Scientist: The target is the terminase small subunit from an unclassified Zierdtviridae virus, possibly just one domain: MSALAQAVLTEERRVEIDKLAMDVVHKSQTDAPLTPVEEALADTVRHLAVVEMRNGNLSQQYRIANNSADQLSAIVVRVVEYAKRLEQSVQVAKDGVLVGEVVAMESILSDLHDAISGENQEAQGE

The starting minibinder is: SKKELAKFQQKKEDLEELIEEIEQFLEDADENDEELDEIDDDSEEFQESKKEFKKIGKKAKKLARILKKALKKILKVTKKYVKKLKKQL

In silico complex, binder last:
Amino acid sequence: MSALAQAVLTEERRVEIDKLAMDVVHKSQTDAPLTPVEEALADTVRHLAVVEMRNGNLSQQYRIANNSADQLSAIVVRVVEYAKRLEQSVQVAKDGVLVGEVVAMESILSDLHDAISGENQEAQGE
Amino acid sequence: SKKELAKFQQKKEDLEELIEEIEQFLEDADENDEELDEIDDDSEEFQESKKEFKKIGKKAKKLARILKKALKKILKVTKKYVKKLKKQL
């Protein structure tokens, strides 16, 4: 980077090249013929714009993926916490002699626990 | 008892909120797929990355649906128990 920065054009030369590039891009948008050098310059400017756009597109995709992963992770954490509280409630309900509903809740809790931790294990059978 | 009723009423409400969050996730995931399809980028790098994102997103939606289904079963049982407790009062 430092060696590349030291190869940086003088301000006067940079302005001259920028103006030339803008003139050629403008010319390429008309019916005027381009010289081979002008065509190469226009292609280069367009390529750089495409690369910058593609980098932006990948960054947007990454942000979308991260936000989605964070959202699902938060849901899973809350479901795990709810399952733990449900286990505690099932123990209390057993003292209330509500056996049928305790059994139903324990079965559902087992299914939920399996869904949270066993989805990858069932992938071998899915 | 009134204390047990209040406890299970809260559990019912927490379940309803969790289910709503999962439904919101599923809607957002579909909108994310649409947003990615609207990006006009035909490079191999972007297209391969989008394909992998959608593949992972499909698995994420499957997990979300499984969790939603399980939570709805728990909600159904919880509602019946709340109704029974109300009758006892």

All structures and outcomes here come from computation, with no affinity measured.

What happens with F8->M and I39->Q in the binder?

Colleague: The pair is predicted to be deleterious. In the binder's loop, Q39 adds hydrogen bonds to target N57, Q60 and Q61, but in its first helix M8 loses the contact F8 makes with target M105. That loss may outweigh the polar gains, though neither mutation is isolated. The starting design stays.

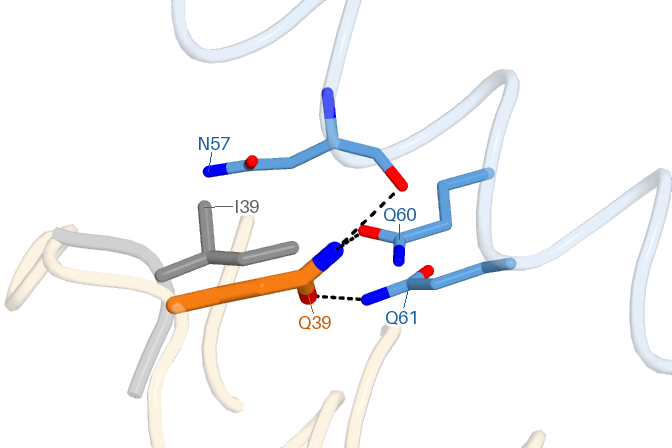
I39->Q beside target N57, Q60 and Q61, with the old side chain gray, the new one orange and target residues blue. Each close-up shows one of several predicted models, with close polar atoms joined by dashes; some don't hold up in repeat predictions, and the text doesn't count them.

Scientist: What about L63->F, in the binder's second helix?

Colleague: It is expected to enhance affinity. Leucine only grazes target L72, V76 and A115, whereas phenylalanine rests against them and reaches I116. The larger ring probably fills this hydrophobic patch better. This becomes the best design so far.

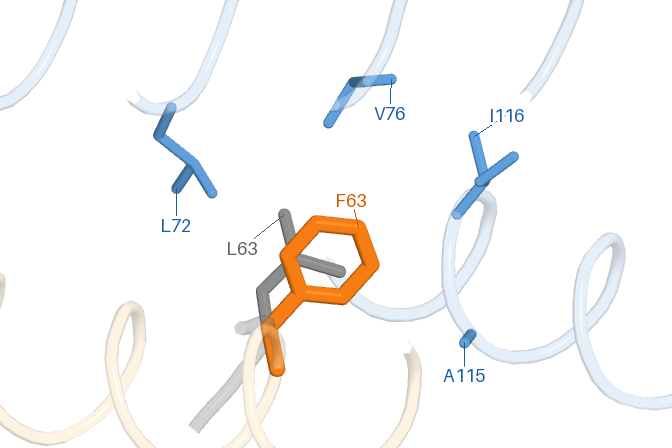
L63->F with target L72, V76, A115 and I116.

Scientist: And E17->A with K59->H?

Colleague: Together they are predicted to be neutral. The binder gives up E17's salt bridge to target R78, and neither residue at 59 holds a lasting contact, so that bridge seems dispensable. Neither mutation is kept.

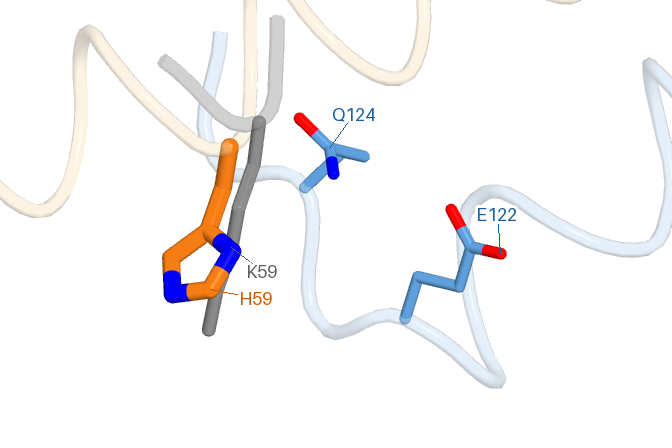
K59->H near target E122 and Q124.

Scientist: How do S43->T, S49->Q and K73->S fare?

Colleague: They come out behind in the prediction and are dropped. Binder T43 still meets target R54, and Q49 hydrogen-bonds to Y62 as well as Q61. S73, however, loses lysine's contact with target I108. A lysine's long carbon chain can cover a hydrophobic residue, so shortening it is one possible cause.

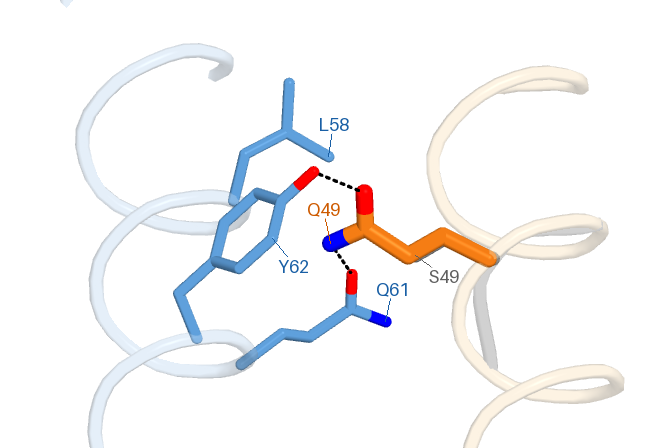
S49->Q with target L58, Q61 and Y62, the old binder overlaid on the new pose.

Scientist: What do L18->Y and F63->L do?

Colleague: They are predicted to be strongly deleterious, and no reliable binding arrangement emerges. Reverting 63 gives up the earlier gain, but the starting design also has leucine there, which casts suspicion on Y18. Tyrosine may be too bulky where binder L18 lies against target R78, V79 and Y82. Both are discarded.

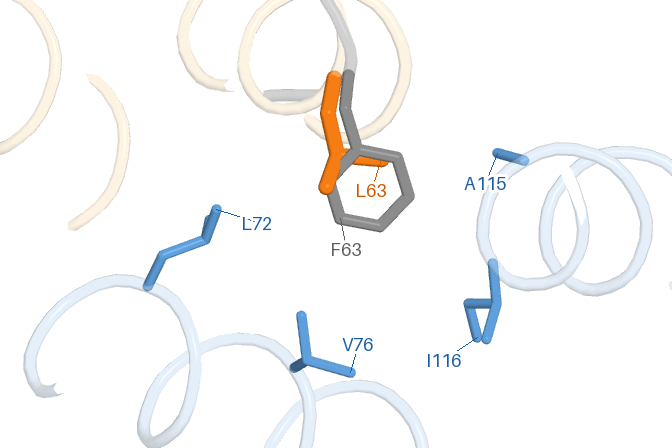
F63->L with target L72, V76, A115 and I116, the variant overlaid on the earlier design's pose.

Scientist: Suppose we take K11->H and A70->Y.

Colleague: That design outperforms in silico and becomes the best design so far. Binder H11 keeps the hydrogen bonds to target Y82 and S89, settles against R85 and L86, and removes a positive charge from beside R85. On the second helix, Y70 extends alanine's contact with target L112 to I108, D111 and A115. Less repulsion and more buried surface could both contribute.

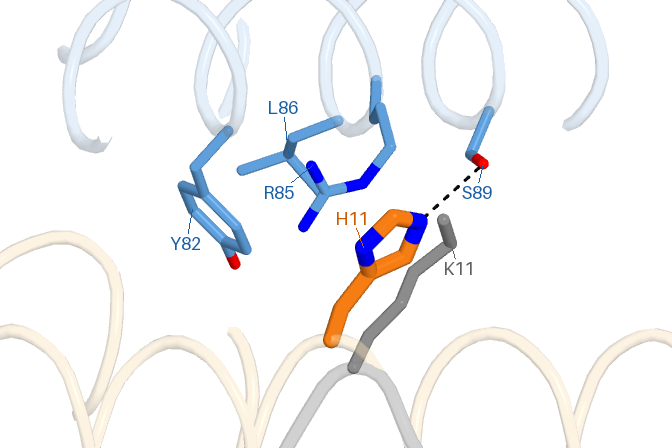
K11->H with target Y82, R85, L86 and S89.

Scientist: What about E21->A, S49->T and F53->I?

Colleague: The combination is predicted to be harmless but no help, and is not kept. Binder A21 still touches target I75 without the salt bridge to R78. T49 trades a hydrogen bond to Q61 for close contact with Q61 and Y62, while I53 keeps Q61 and A65 but loses Y62.

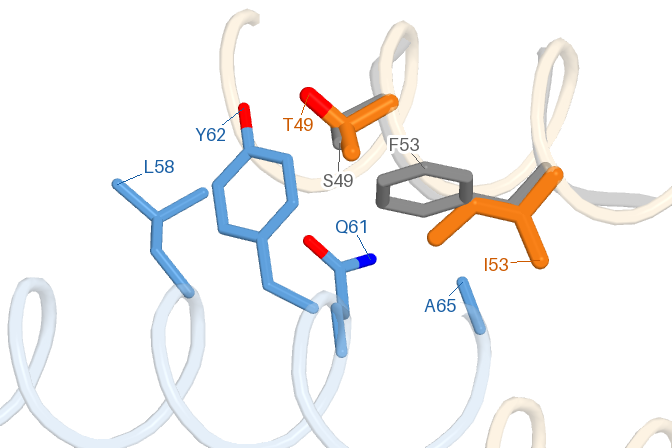
F53->I and S49->T with target L58, Q61, Y62 and A65.

Scientist: And A60->M alone?

Colleague: It is expected to leave affinity about the same. Methionine reaches from the second helix to target S68, A69 and L72, where alanine only brushes L72. The added contact brings no evident gain, so A60 stays.

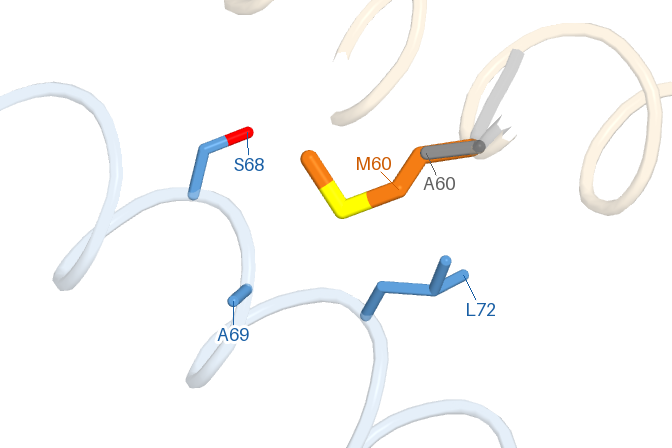
A60->M with target S68, A69 and L72.

Scientist: How does S49->T do by itself?

Colleague: It is predicted to be neutral. Threonine again replaces the hydrogen bond to target Q61 with a fit against Q61 and Y62. Either small side chain seems acceptable, and serine remains.

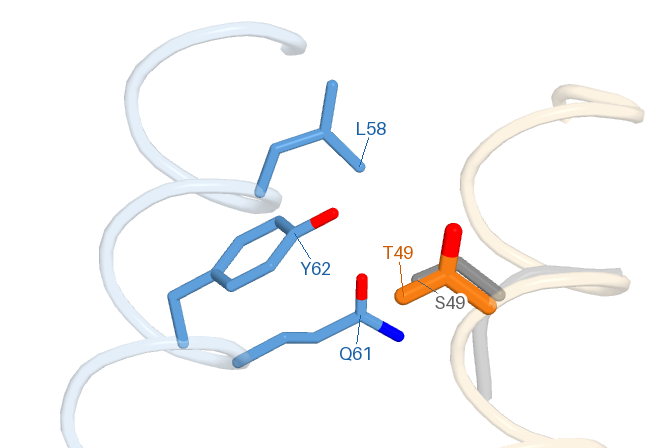
S49->T with target L58, Q61 and Y62.

Scientist: What about K62->S in the binder?

Colleague: It comes out level in the prediction. Neither side chain holds on to the target from this second-helix position, which probably explains the indifference. K62 stays.

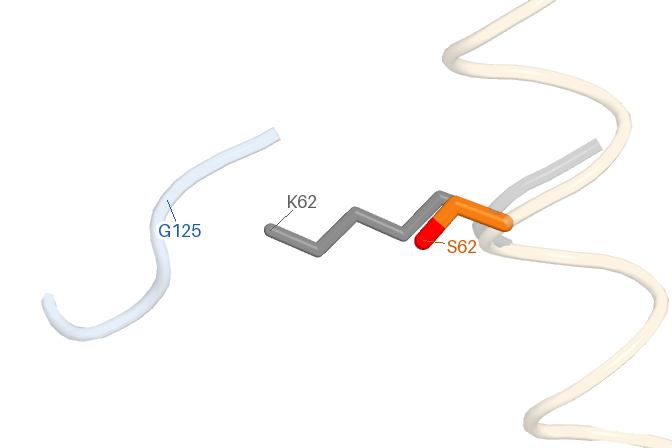
K62->S near target G125.

Scientist: What follows from L15->A, I74->L and K84->H?

Colleague: The trio is predicted to be beneficial and gives the best design so far. Binder L74 keeps target I108 and L109 and adds L86 and M105, suggesting that leucine's shape suits this hydrophobic surface. A15 still touches target Y82, which binder L71 now also reaches. H84 loses the salt bridge to target E101, though binder K80 now lies against that residue. The credit can't be divided among the three.

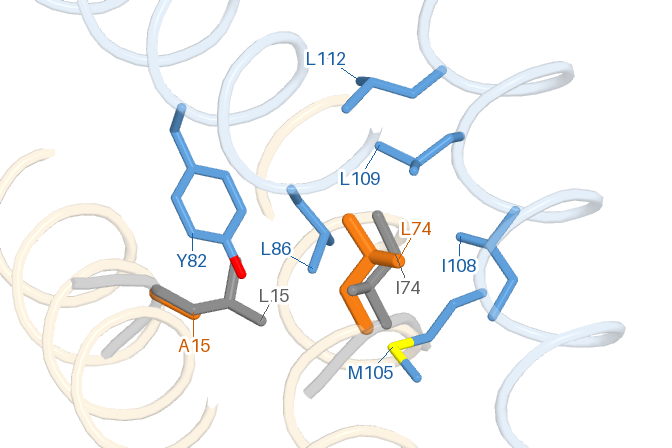
I74->L and L15->A with target Y82, L86, M105, I108, L109 and L112.

Scientist: And F8->T, Q24->R and F25->W, all in the first helix?

Colleague: They are expected to reduce affinity, so none is kept. Binder T8 loses the ring's contacts with target L86, S89 and M105, and R24 finds no stable partner. W25 retains target Q71, L72 and I75 and hydrogen-bonds to the S68 backbone, but binder D28 loses its bond to Q71. As with M8, losing the ring at 8 is a plausible cause, though W25 may contribute.

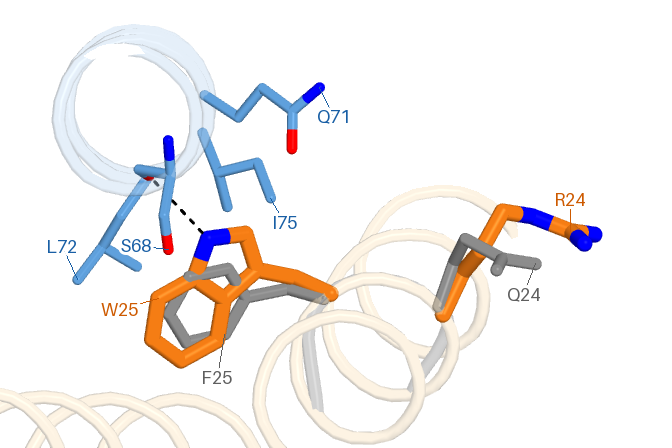
F25->W and Q24->R with target S68, Q71, L72 and I75.

Scientist: What does D41->R do in the loop?

Colleague: The charge reversal is predicted to be neutral. The salt bridge to target R54 and hydrogen bond to N57 disappear, but binder D40 takes up a bond to N57 and F46 meets R54. The loop region seems able to compensate. D41 stays.

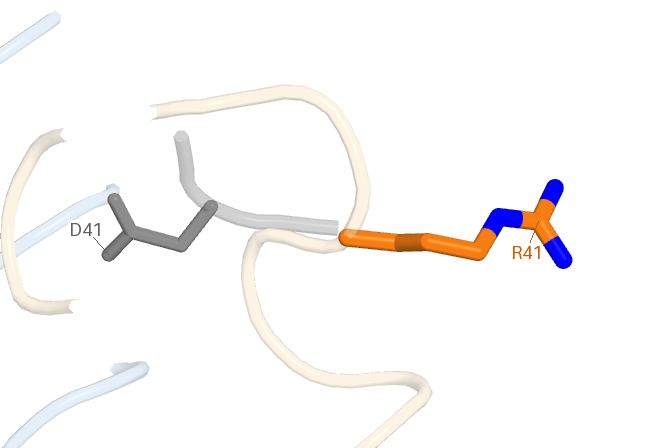
D41->R, the old binder overlaid on the new pose, with no target residue close enough to draw.

Scientist: How about L36->F with K50->E?

Colleague: That design performs about equally in silico and is set aside. At the end of the first helix, F36 covers target Q61 and I64 just as leucine does, while binder position 50 only skims Q61 with either charge.

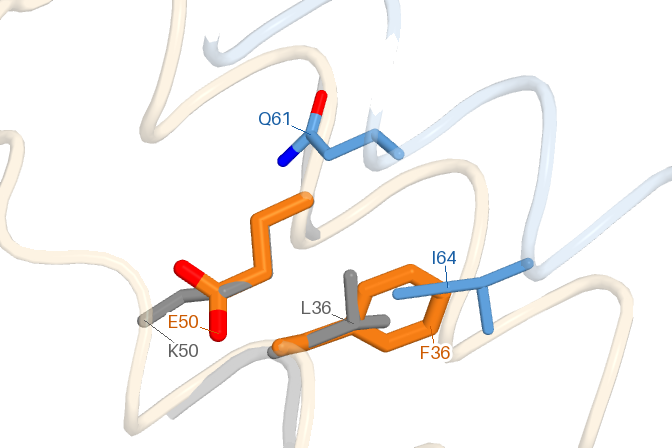
L36->F and K50->E with target Q61 and I64.

Scientist: And H11->Y, L18->Q and F46->Y?

Colleague: These come out far behind in the prediction and are dropped. Binder Y11 preserves histidine's hydrogen bonds, but polar Q18 keeps only target R78, losing V79 and Y82, and Y46 loses target L58. Binder F8, F25 and F63 also lose target M105, I75 and I116, respectively. Hydrophobic contact thins along the interface, with no single mutation clearly responsible.

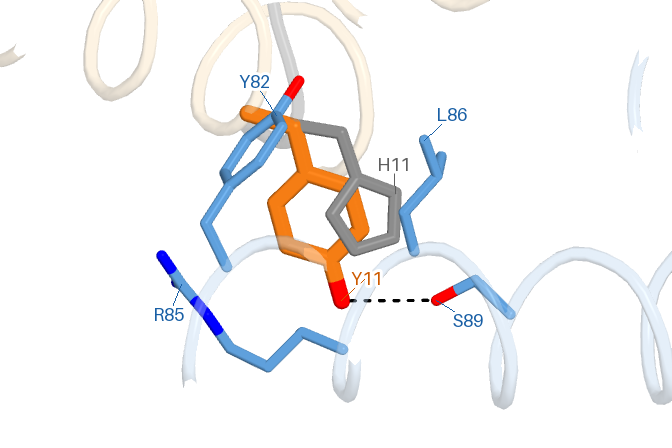
H11->Y with target Y82, R85, L86 and S89.

Scientist: What about E4->I and Q24->E?

Colleague: They are predicted to be harmless, without any benefit. Binder I4 loses a faint touch on target A93, and E24 is as marginal to Q71 as glutamine is. Both positions look peripheral, and neither mutation carries forward.

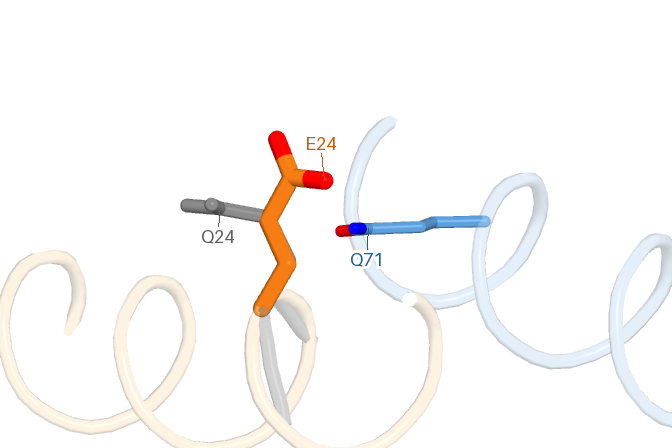
Q24->E near target Q71.

Scientist: How do D28->W and Y81->F turn out?

Colleague: The pair underperforms in silico and is not kept. Binder W28 leans on target Q71 in place of aspartate's hydrogen bond. F81, on the second helix, keeps target E101, V102 and M105 and exchanges V99 for L98, while binder F8 loses M105. The missing hydrogen bond or the shifted fit could be responsible.

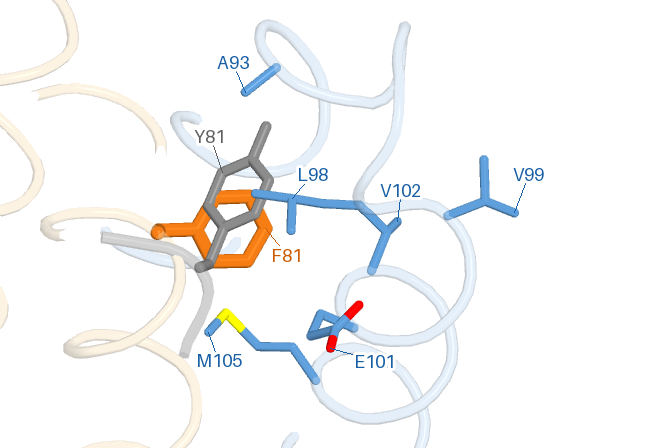
Y81->F with target A93, L98, V99, E101, V102 and M105.

Scientist: And L18->P with D41->S?

Colleague: They are predicted to be neutral. Binder P18 only grazes target V79, and S41 gives up the bonds to R54 and N57. Binder E21 lies closer against target R78, but the contacts don't really explain this tolerance, especially as proline usually disrupts helices. It does suggest that L18's contacts are not indispensable. Neither mutation is kept.

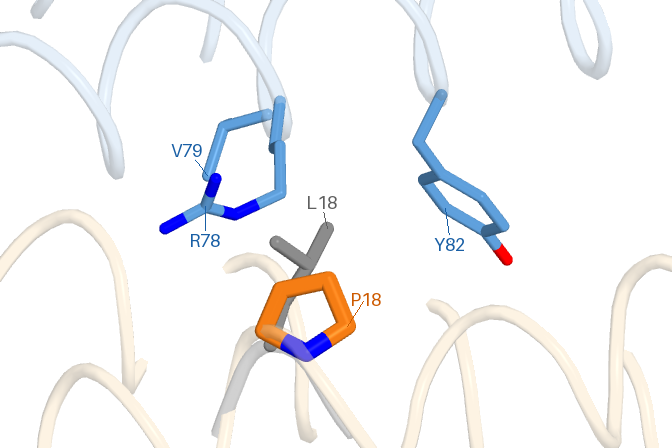
L18->P with target R78, V79 and Y82.

Scientist: What happens with A15->W, L18->W and F25->W?

Colleague: The set is predicted to be very harmful and is discarded. Binder W15 adds target L86, W18 keeps leucine's partners, and W25 hydrogen-bonds to S68 but loses I75. Meanwhile, binder D14, D28 and L36 lose their links to target R85, Q71 and I64. So much bulk on one helix face may keep it from seating properly.

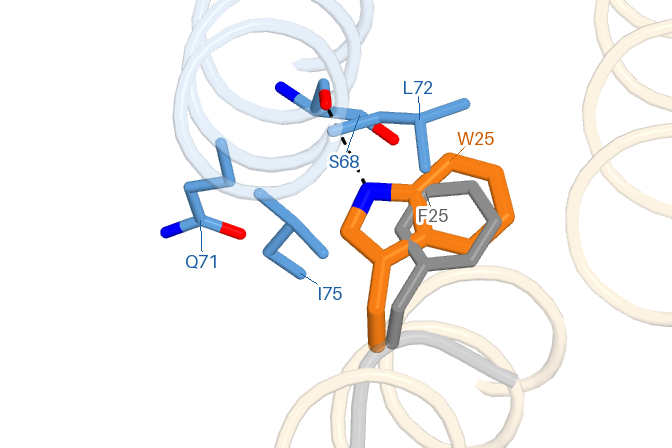
F25->W with target S68, Q71, L72 and I75.

Scientist: Which design is best overall?

Colleague: The one carrying K11->H, L15->A, L63->F, A70->Y, I74->L and K84->H. It comes out far ahead of the start in the prediction, with a confidently modelled interface: SKKELAKFQQHKEDAEELIEEIEQFLEDADENDEELDEIDDDSEEFQESKKEFKKIGKKAKKFARILKKYLKKLLKVTKKYVKHLKKQL

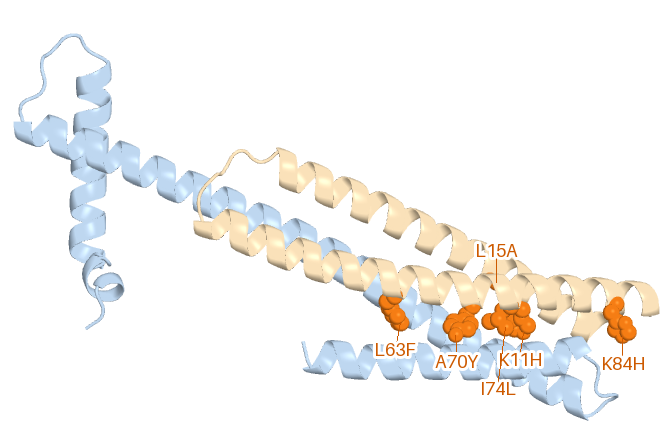
The final complex, with the target pale blue, the binder pale orange and side chains that differ from the start as orange spheres.

Scientist: So what does this target want from a binder?

Colleague: The predictions favor two helices covering its long hydrophobic surface. The clearest case is phenylalanine at binder 63, near target V76 and I116. With support only from combined mutations, they also favor tyrosine at 70 over L112 and A115, leucine at 74 among L86, M105, I108 and L109, and histidine rather than lysine at 11 beside R85.

They favor retaining binder F8 against target L86 and M105, F25 against L72 and I75, D28 bonded to Q71, K73 over I108 and Y81 near V102, since each design changing them falls behind, albeit with other mutations present. Leucine is a sound choice at binder 18: designs with tyrosine, tryptophan or glutamine there fare much worse, although proline is tolerated.

The salt bridges from binder 17, 21 and 41 appear optional, and positions 4, 36, 50, 53, 60 and 62 accept the changes tried, as 49 does threonine. The predictions argue against crowding the first helix with tryptophans, or giving up hydrophobic contact for extra hydrogen bonds.